# Mutating a nanobody against a Cyclobacteriaceae phage protein

Our target was a phage protein from Cyclobacteriaceae, with this sequence: MISEKELKELKARLPYGYFKKTIEKSGMSERSVAYFFSGQSYNLDIHAAAIQVADEYEELKAVKLKRKNAVSHG

The starting nanobody, numbered sequentially along its chain like the target, was: QVQLAESGGGLVQPGGSLRLSCSASGGSSRIVYMGWYRQAPGKQRELVASILGYLSPRTNYADSVKGRFTISRDNVEKRVYLEMNNLKPEDTAVYYCNARVNGVNYWGQGTQVTVSS

In silico complex, binder last:
């Protein structure tokens, strides 16, 4: 299960377009994904997909920061 | 496709400690969910601990093991660990490593943990 606090923290990590990306990665229906993000239901595959979307976004931001810093210091 | 191999089981006295290890191989993608389950004779397989994510991983524990067991992972080596402290006779079971990838559960063959005087 996911707590209300944990769900809010996850949403704060997600990029624009996270809903569609979560559908694609989980293979779950739009309704099931919507119920997960509204806190009405829990699904491990949707939860894992959402975390993957968030982690990939965090990794992308870290790569962009490294590129910016390398150019700025060079 | 994903293959799991457990190690670290054995016989230990009550109050003792063990550390289980599970290595994952196969598949082409990162494994977001990994966990430890256990099954005692005549009982259903039950979740012991799980770890979800890799940058800021979410852990979950069965009530019966909270404060005594710790799950962790090494994403570089694709390993998950279960550190078990203050072991009790009721912890005796076969412990299984689990990974869930694209809606499919993968299981190791299990490692026996026996807690007995």
């Amino acid at each position: 299960m996911i707590s209300e606090k944990e769900l809010k923290e996850l949403k704060a990590r997600l990029p624009y377009g996270y809903f569609k990306k979560t559908i694609e990665k989980s293979g779950m229906s739009e309704r099931s994904v919507a119920y997960f993000f509204s806190g009405q239901s829990y699904n491990l595959d949707i939860h894992a997909a959402a975390i993957q979307v968030a982690d990939e976004y965090e990794e992308l931001k870290a790569v962009k920061l490294k590129r910016k810093n390398a150019v700025s210091h060079g | 496709q994903v293959q799991l191999a457990e190690s670290g089981g054995g016989l230990v006295q009550p109050g003792g400690s063990l550390r289980l290890s599970c290595s994952a191989s196969g598949g082409s993608s990162r494994i977001v969910y990994m966990g430890w389950y256990r099954q005692a004779p005549g009982k259903q397989r039950e979740l012991v601990a799980s770890i979800l994510g890799y940058l800021s991983p979410r852990t979950n524990y069965a009530d019966s093991v909270k404060g005594r067991f710790t799950i962790s992972r090494d994403n570089v080596e694709k390993r998950v660990y279960l550190e078990m402290n203050n072991l009790k006779p009721e912890d005796t079971a076969v412990y299984y490593c689990n990974a869930r990838v694209n809606g499919v559960n993968y299981w190791g063959q299990g490692t026996q943990v026996t807690v007995s005087s």

Every structure and binding outcome here was a computational estimate, and none was measured.

## 1. V32E

We began in the nanobody's CDR1 with V32E. The valine had rested against A48 and Q52 on a target helix. Predicted affinity fell, and the starting design remained the parent, the design against which each new mutant was compared. The mutant could not be placed reliably on the target. A negative charge was probably unwelcome against the methyl group of A48, on a face already rich in acids.

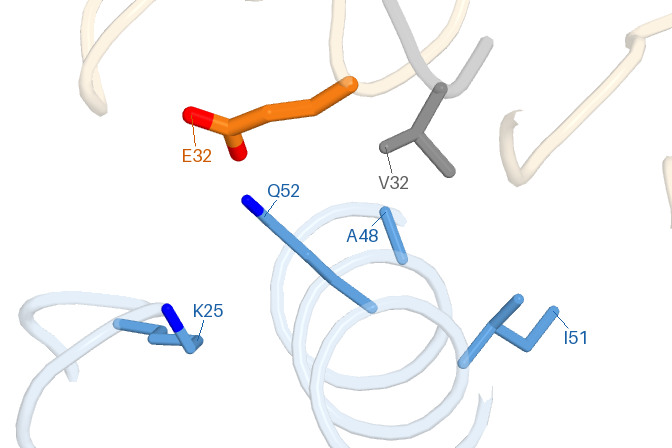
V32E is shown with the old side chain in gray, the new one in orange, and target residues K25, A48, I51 and Q52 in blue. The close-ups each come from a single predicted structure, whose polar contacts are dashed; the text follows the consensus of the predictions, so the two can differ.

## 2. L55N

In CDR2, L55N replaced a leucine that lay against the target's D55, E58 and E59. Predicted affinity held about level, so the parent stayed. The asparagine formed hydrogen bonds to target D55 and E58, which may have roughly repaid the lost nonpolar contact.

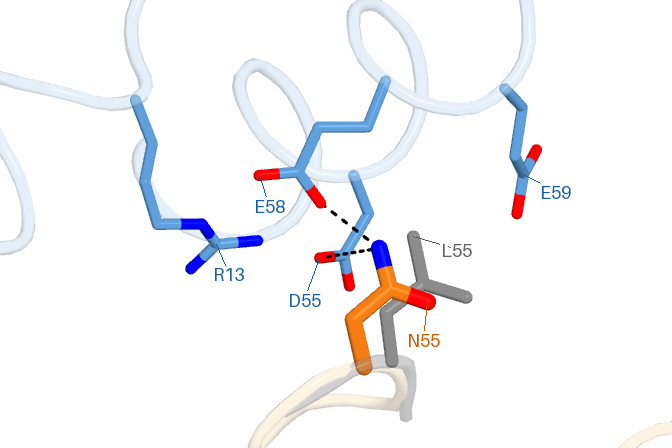
L55N is shown with target R13, D55, E58 and E59.

## 3. L55R/S56N

L55R/S56N changed that same leucine on the acidic patch, along with its neighbor S56, which had no consistent target contact. There was little change in predicted affinity, and neither mutation was kept. The arginine leaned on target E59, while the asparagine only grazed E58. You might have expected a salt bridge among so many acids, but none appeared.

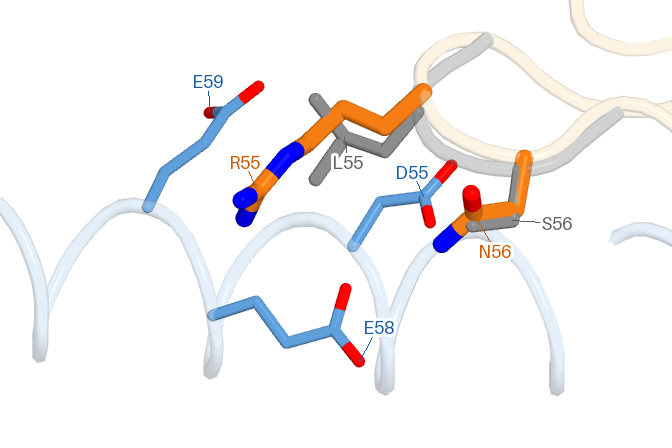
L55R/S56N appears beside target D55, E58 and E59.

## 4. R100F

Over in CDR3, R100F replaced an arginine that lay against target L44 and formed a salt bridge with D45. The mutation was predicted to destabilize the complex severely and was dropped. No dependable binding geometry emerged. Phenylalanine could in principle have covered a leucine, but it could not pair with D45, and that was the likely cost.

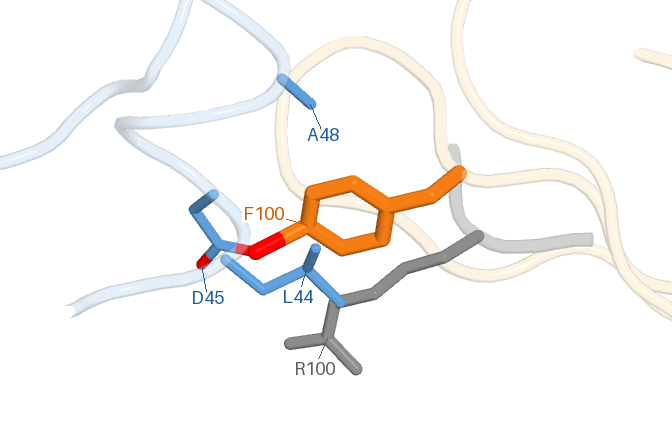
R100F is drawn with target L44, D45 and A48.

## 5. R30N/G103R

R30N/G103R altered two loops at once. In CDR1, R30 had formed a salt bridge with target E59, and in CDR3, G103 had just brushed target D45. Predicted affinity rose, and this mutant became the parent.

The new R103 hydrogen-bonded to the backbone of target G27 and lay against M28 and D45. Meanwhile, the nanobody's N30 hardly reached target E59, and its R100 lost contact with target L44. The added reach at 103 plausibly outweighed those losses, although the two mutations were not tested separately.

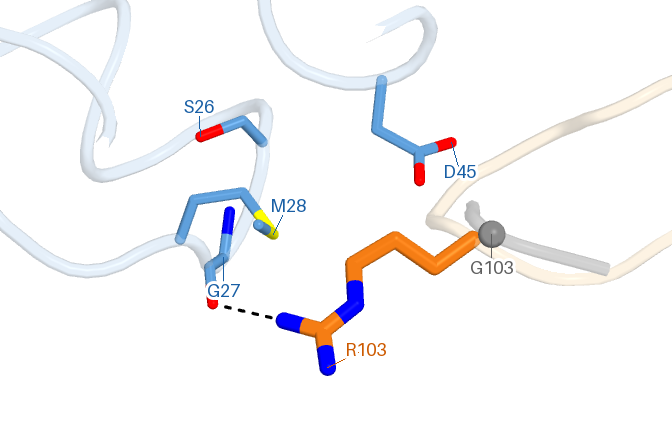
G103R is shown with target S26, G27, M28 and D45.

## 6. L52A/L55P

Next came L52A/L55P, both in CDR2. The parent's L52 nestled against target H47, A48 and I51, and its L55 against target D55. Predicted affinity fell sharply, and the parent was retained. The mutant had no trustworthy placement. Alanine may have left a gap against the helix, or proline may have bent the loop, and we could not tell these apart.

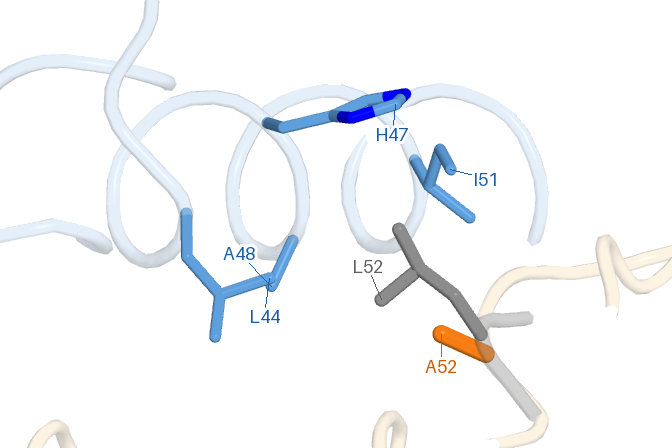
L52A, with the mutant laid onto the parent's pose, is shown near target L44, H47, A48 and I51.

## 7. Y54F/R103V

With Y54F/R103V, consider what each residue had been doing. Y54, in CDR2, touched target D55 and E59, with a backbone hydrogen bond to D55 and another hydrogen bond to E59. The nanobody's R103 engaged target G27, M28 and D45. The pair was predicted to destabilize the complex and was set aside.

The phenylalanine only skimmed target D55. The valine touched D45 and made a backbone hydrogen bond to it, but no longer reached G27 or M28. Losing either the tyrosine hydroxyl or the long arginine could have been responsible.

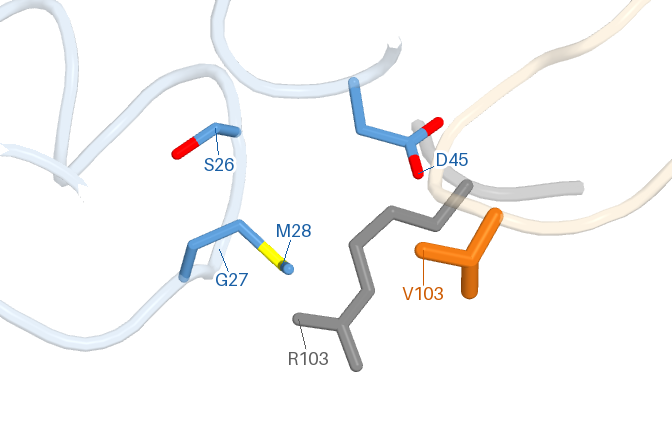
R103V appears with target S26, G27, M28 and D45.

## 8. L52I

L52I swapped the CDR2 leucine on target H47, A48 and I51 for its isomer. Predicted affinity fell, so the parent kept its leucine. Isoleucine touched the same residues, but the nanobody's V32 lost contact with target Q52, and its Y54 lost the hydrogen bond to target E59. Moving the branch closer to the backbone may have shifted how this parent sat on the helix.

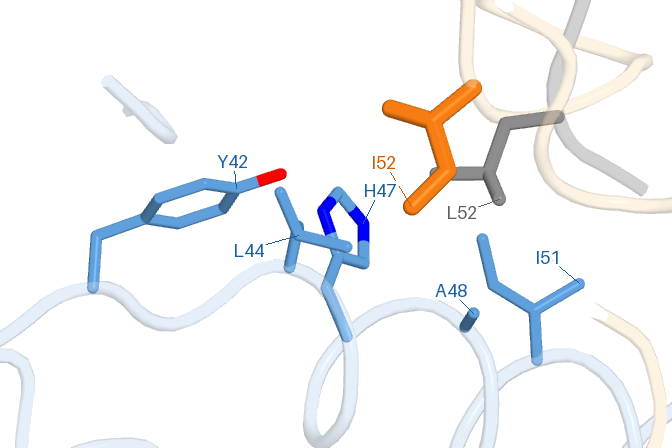
L52I is drawn with target Y42, L44, H47, A48 and I51.

## 9. N102D

N102D changed a CDR3 asparagine that only glanced off target K25. The result was a fall in predicted affinity, and the mutation was discarded. The aspartate made no consistent target contact, even with that lysine. So small a change in contacts did not explain the result, though repulsion from the target's acids was a possibility.

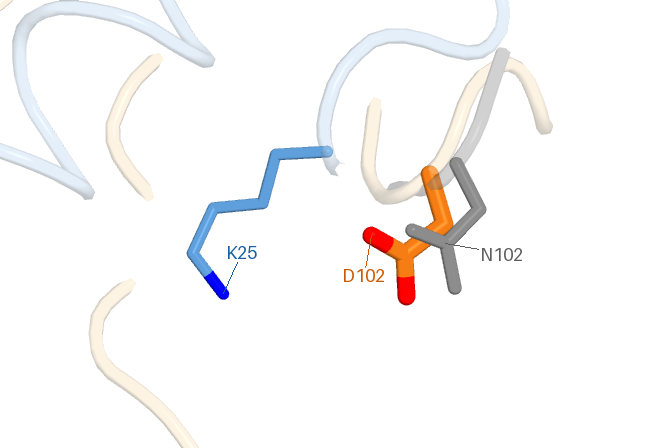
N102D is shown beside target K25.

## 10. N30Q/L52Y

N30Q/L52Y lengthened the CDR1 residue that brushed target E59 and put a ring in place of the CDR2 leucine on target H47, A48 and I51. A large fall in predicted affinity followed, leaving the parent unchanged. The complex had no reliable arrangement. Tyrosine may have been too bulky for the leucine's seat, but a contribution from the glutamine could not be excluded.

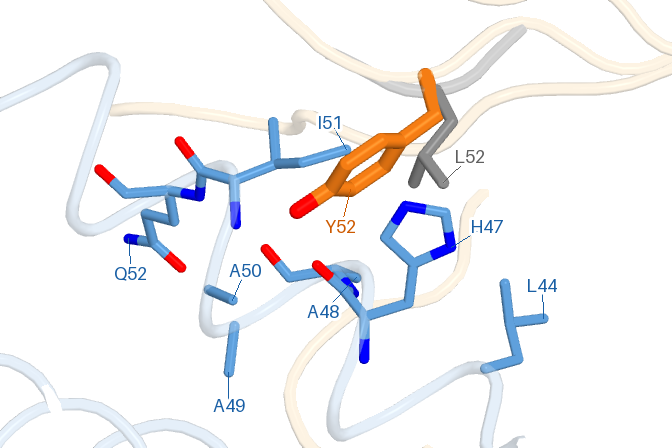
L52Y, with the mutant overlaid on the parent's pose, is shown among target residues including H47, A48, I51 and Q52.

## 11. L52I/R103S

L52I/R103S combined the isomer swap against target H47, A48 and I51 with removal of the CDR3 arginine that reached target G27, M28 and D45. This was predicted to destabilize the complex greatly, and neither mutation went forward. Its placement was too uncertain for us to read contacts. Since L52I alone had cost less in the same parent, the short serine probably added to the damage.

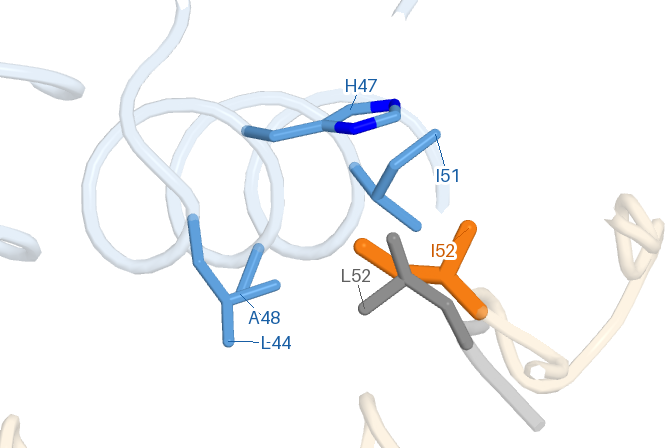
L52I appears with target L44, H47, A48 and I51.

## 12. L55V

Back in CDR2, L55V shortened a leucine that, in this parent, rested on target D55. Predicted affinity rose, and we had a new parent. The valine lay against both D55 and E58 of the target. A compact, less flexible side chain may have fitted better against the carbon portions of those residues. Notice that the gain on an acidic patch needed no positive charge.

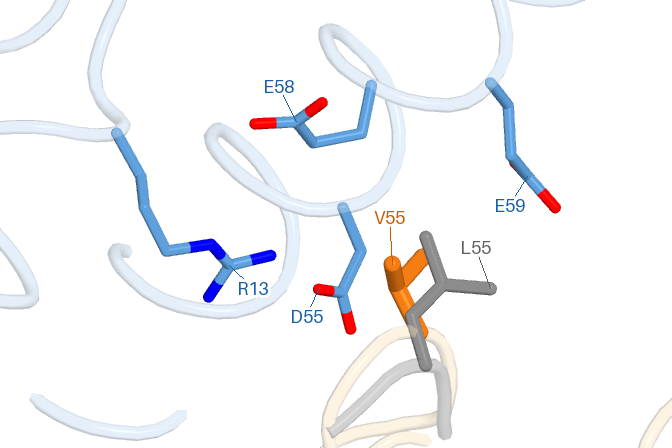
L55V is drawn with target R13, D55, E58 and E59.

## 13. R58Y

R58Y replaced a CDR2 arginine that touched target E6 and formed a salt bridge with it. Predicted affinity was essentially unchanged, and the arginine stayed. The tyrosine settled against target I51 instead, apparently trading a charge pair for nonpolar contact of similar worth.

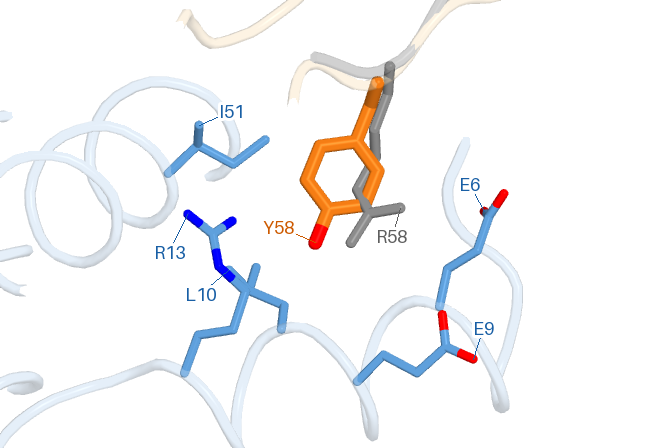
R58Y is shown with target E6, E9, L10, R13 and I51.

## 14. G53H/R100K

G53H/R100K changed a CDR2 glycine in faint contact with target I51 and D55, together with the CDR3 arginine paired with target D45. Predicted affinity fell steeply, and both were dropped. No credible binding mode was found. Histidine may have crowded the helix or strained the loop, and lysine, though still positive, may have lacked the geometry of arginine. Either could have accounted for the loss.

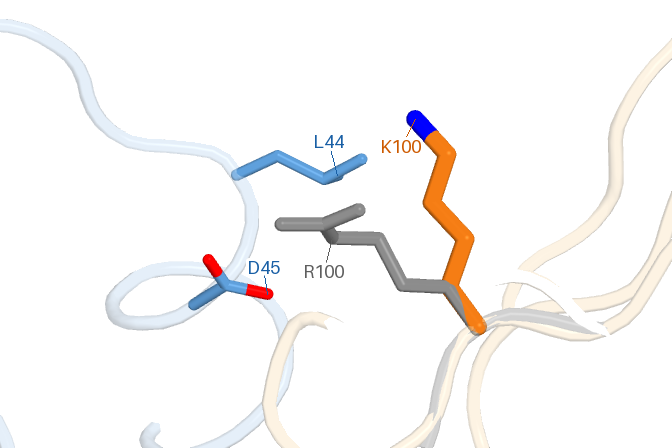
R100K, with the mutant laid onto the parent's pose, appears beside target L44 and D45.

## 15. N30R/V55R

N30R/V55R put arginines into CDR1 and CDR2. The asparagine had lightly touched target Q52 and E59, and the valine had rested on target D55 and E58. Together they were predicted to destabilize the complex, so the parent stood.

Both arginines formed salt bridges, R30 with target E59 and R55 with target E58, and R55 kept the valine's contacts. However, the nanobody's V32 lost target I51, and its Y54 lost both its contact and its hydrogen bond with target E59. The new charge pairs seemingly came at the expense of the surrounding fit.

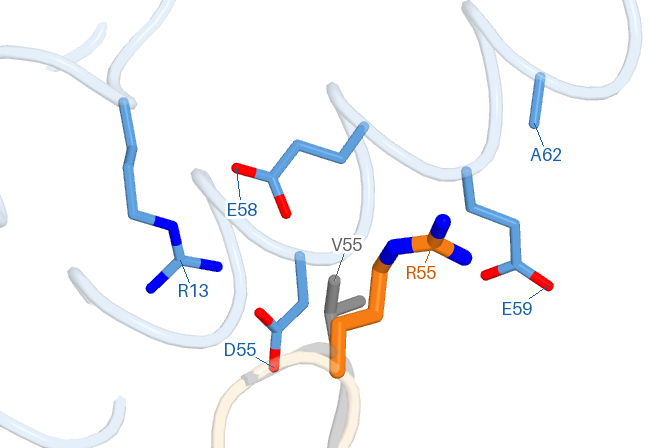
V55R is drawn with target R13, D55, E58, E59 and A62.

## 16. V55K/R103F

V55K/R103F replaced the CDR2 valine on target D55 and E58, and the CDR3 arginine, which by then lay against target M28 and D45. The fall in predicted affinity was large, and the mutant was not kept.

The lysine formed a salt bridge with target E58, the phenylalanine covered target S26, M28 and D45, and the nanobody's L52 gained target L44. Yet the lysine and the nanobody's Y54 were both off target D55, and Y54 had lost its hydrogen bonds to D55 and E59. That loosening, or the missing positive charge near D45, may have outweighed the new contacts.

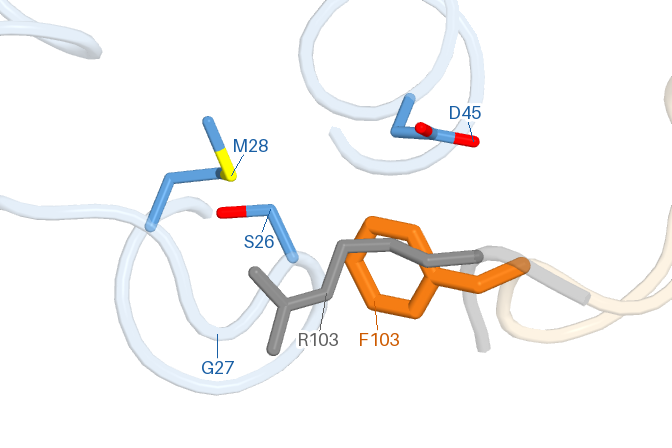
R103F is shown with target S26, G27, M28 and D45.

## 17. N30R/L52I

N30R/L52I changed the CDR1 asparagine that grazed target Q52 and E59, and the CDR2 leucine seated on target H47, A48 and I51. Predicted affinity rose, and both mutations were kept.

R30 recovered its salt bridge with target E59, and I52 held the leucine's contacts. The nanobody's R100 regained target L44, while its Y54 lost the hydrogen bond to target E59. Recall that L52I had lowered predicted affinity in an earlier parent, as had N30R alongside V55R. Their effects therefore seemed to depend on their neighbors, perhaps including the nanobody's V55, and neither could take the credit alone.

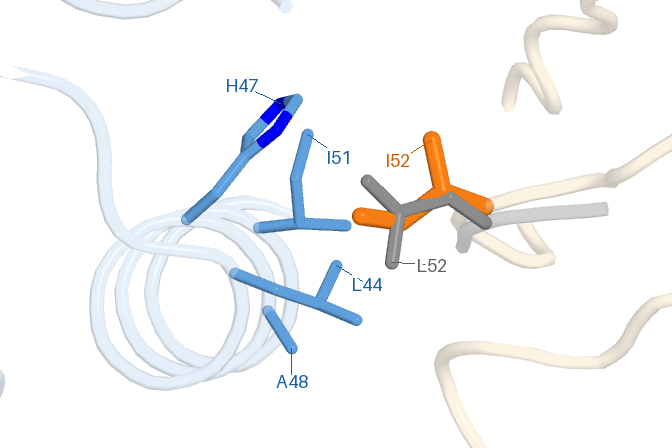
L52I is drawn beside target L44, H47, A48 and I51.

## What the predictions favored

That last mutant was the best design overall, with predicted affinity far above the start. Its sequence was: QVQLAESGGGLVQPGGSLRLSCSASGGSSRIVYMGWYRQAPGKQRELVASIIGYVSPRTNYADSVKGRFTISRDNVEKRVYLEMNNLKPEDTAVYYCNARVNRVNYWGQGTQVTVSS

Position 30 had returned to arginine, so the net change was L52I/L55V/G103R, and the interface was modelled with confidence.

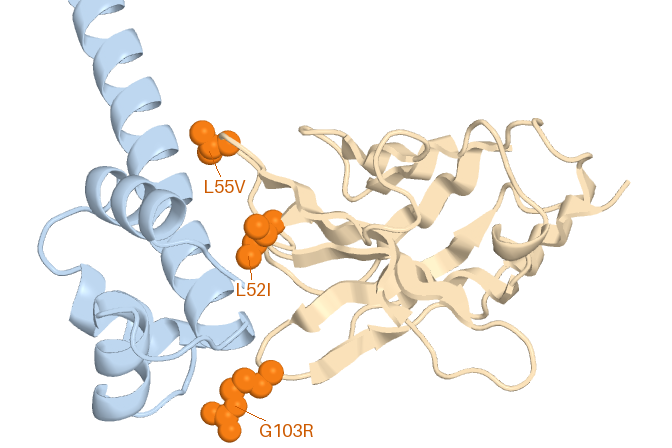
The final complex is shown with the target in pale blue, the nanobody in pale orange, and side chains that differ from the start as orange spheres.

So what did this target want? The predictions favored modest, branched nonpolar side chains against its helix: valine at nanobody position 32 on target A48, I51 and Q52, and leucine or isoleucine at 52, depending on context, on H47, A48 and I51. Farther along, they favored nanobody Y54, with its backbone hydrogen bond to target D55, and a compact valine at 55. Nanobody Y33 covered target L44 but was never varied.

Around that core, they favored arginines on the nanobody: R100 paired with target D45, R103 reaching the target's G27 and M28 loop, and, in the final combination, R30 paired with target E59. Position 58 accepted arginine or tyrosine.

The predictions argued against acids at 32 or 102 and against replacing R100. Mutants with a much smaller or larger residue at 52, or with R103 replaced, also fared poorly, though each carried another mutation. Finally, no mutant with a positive charge at nanobody position 55 raised predicted affinity, which suggested that an extra salt bridge was worth little when the neighboring fit suffered.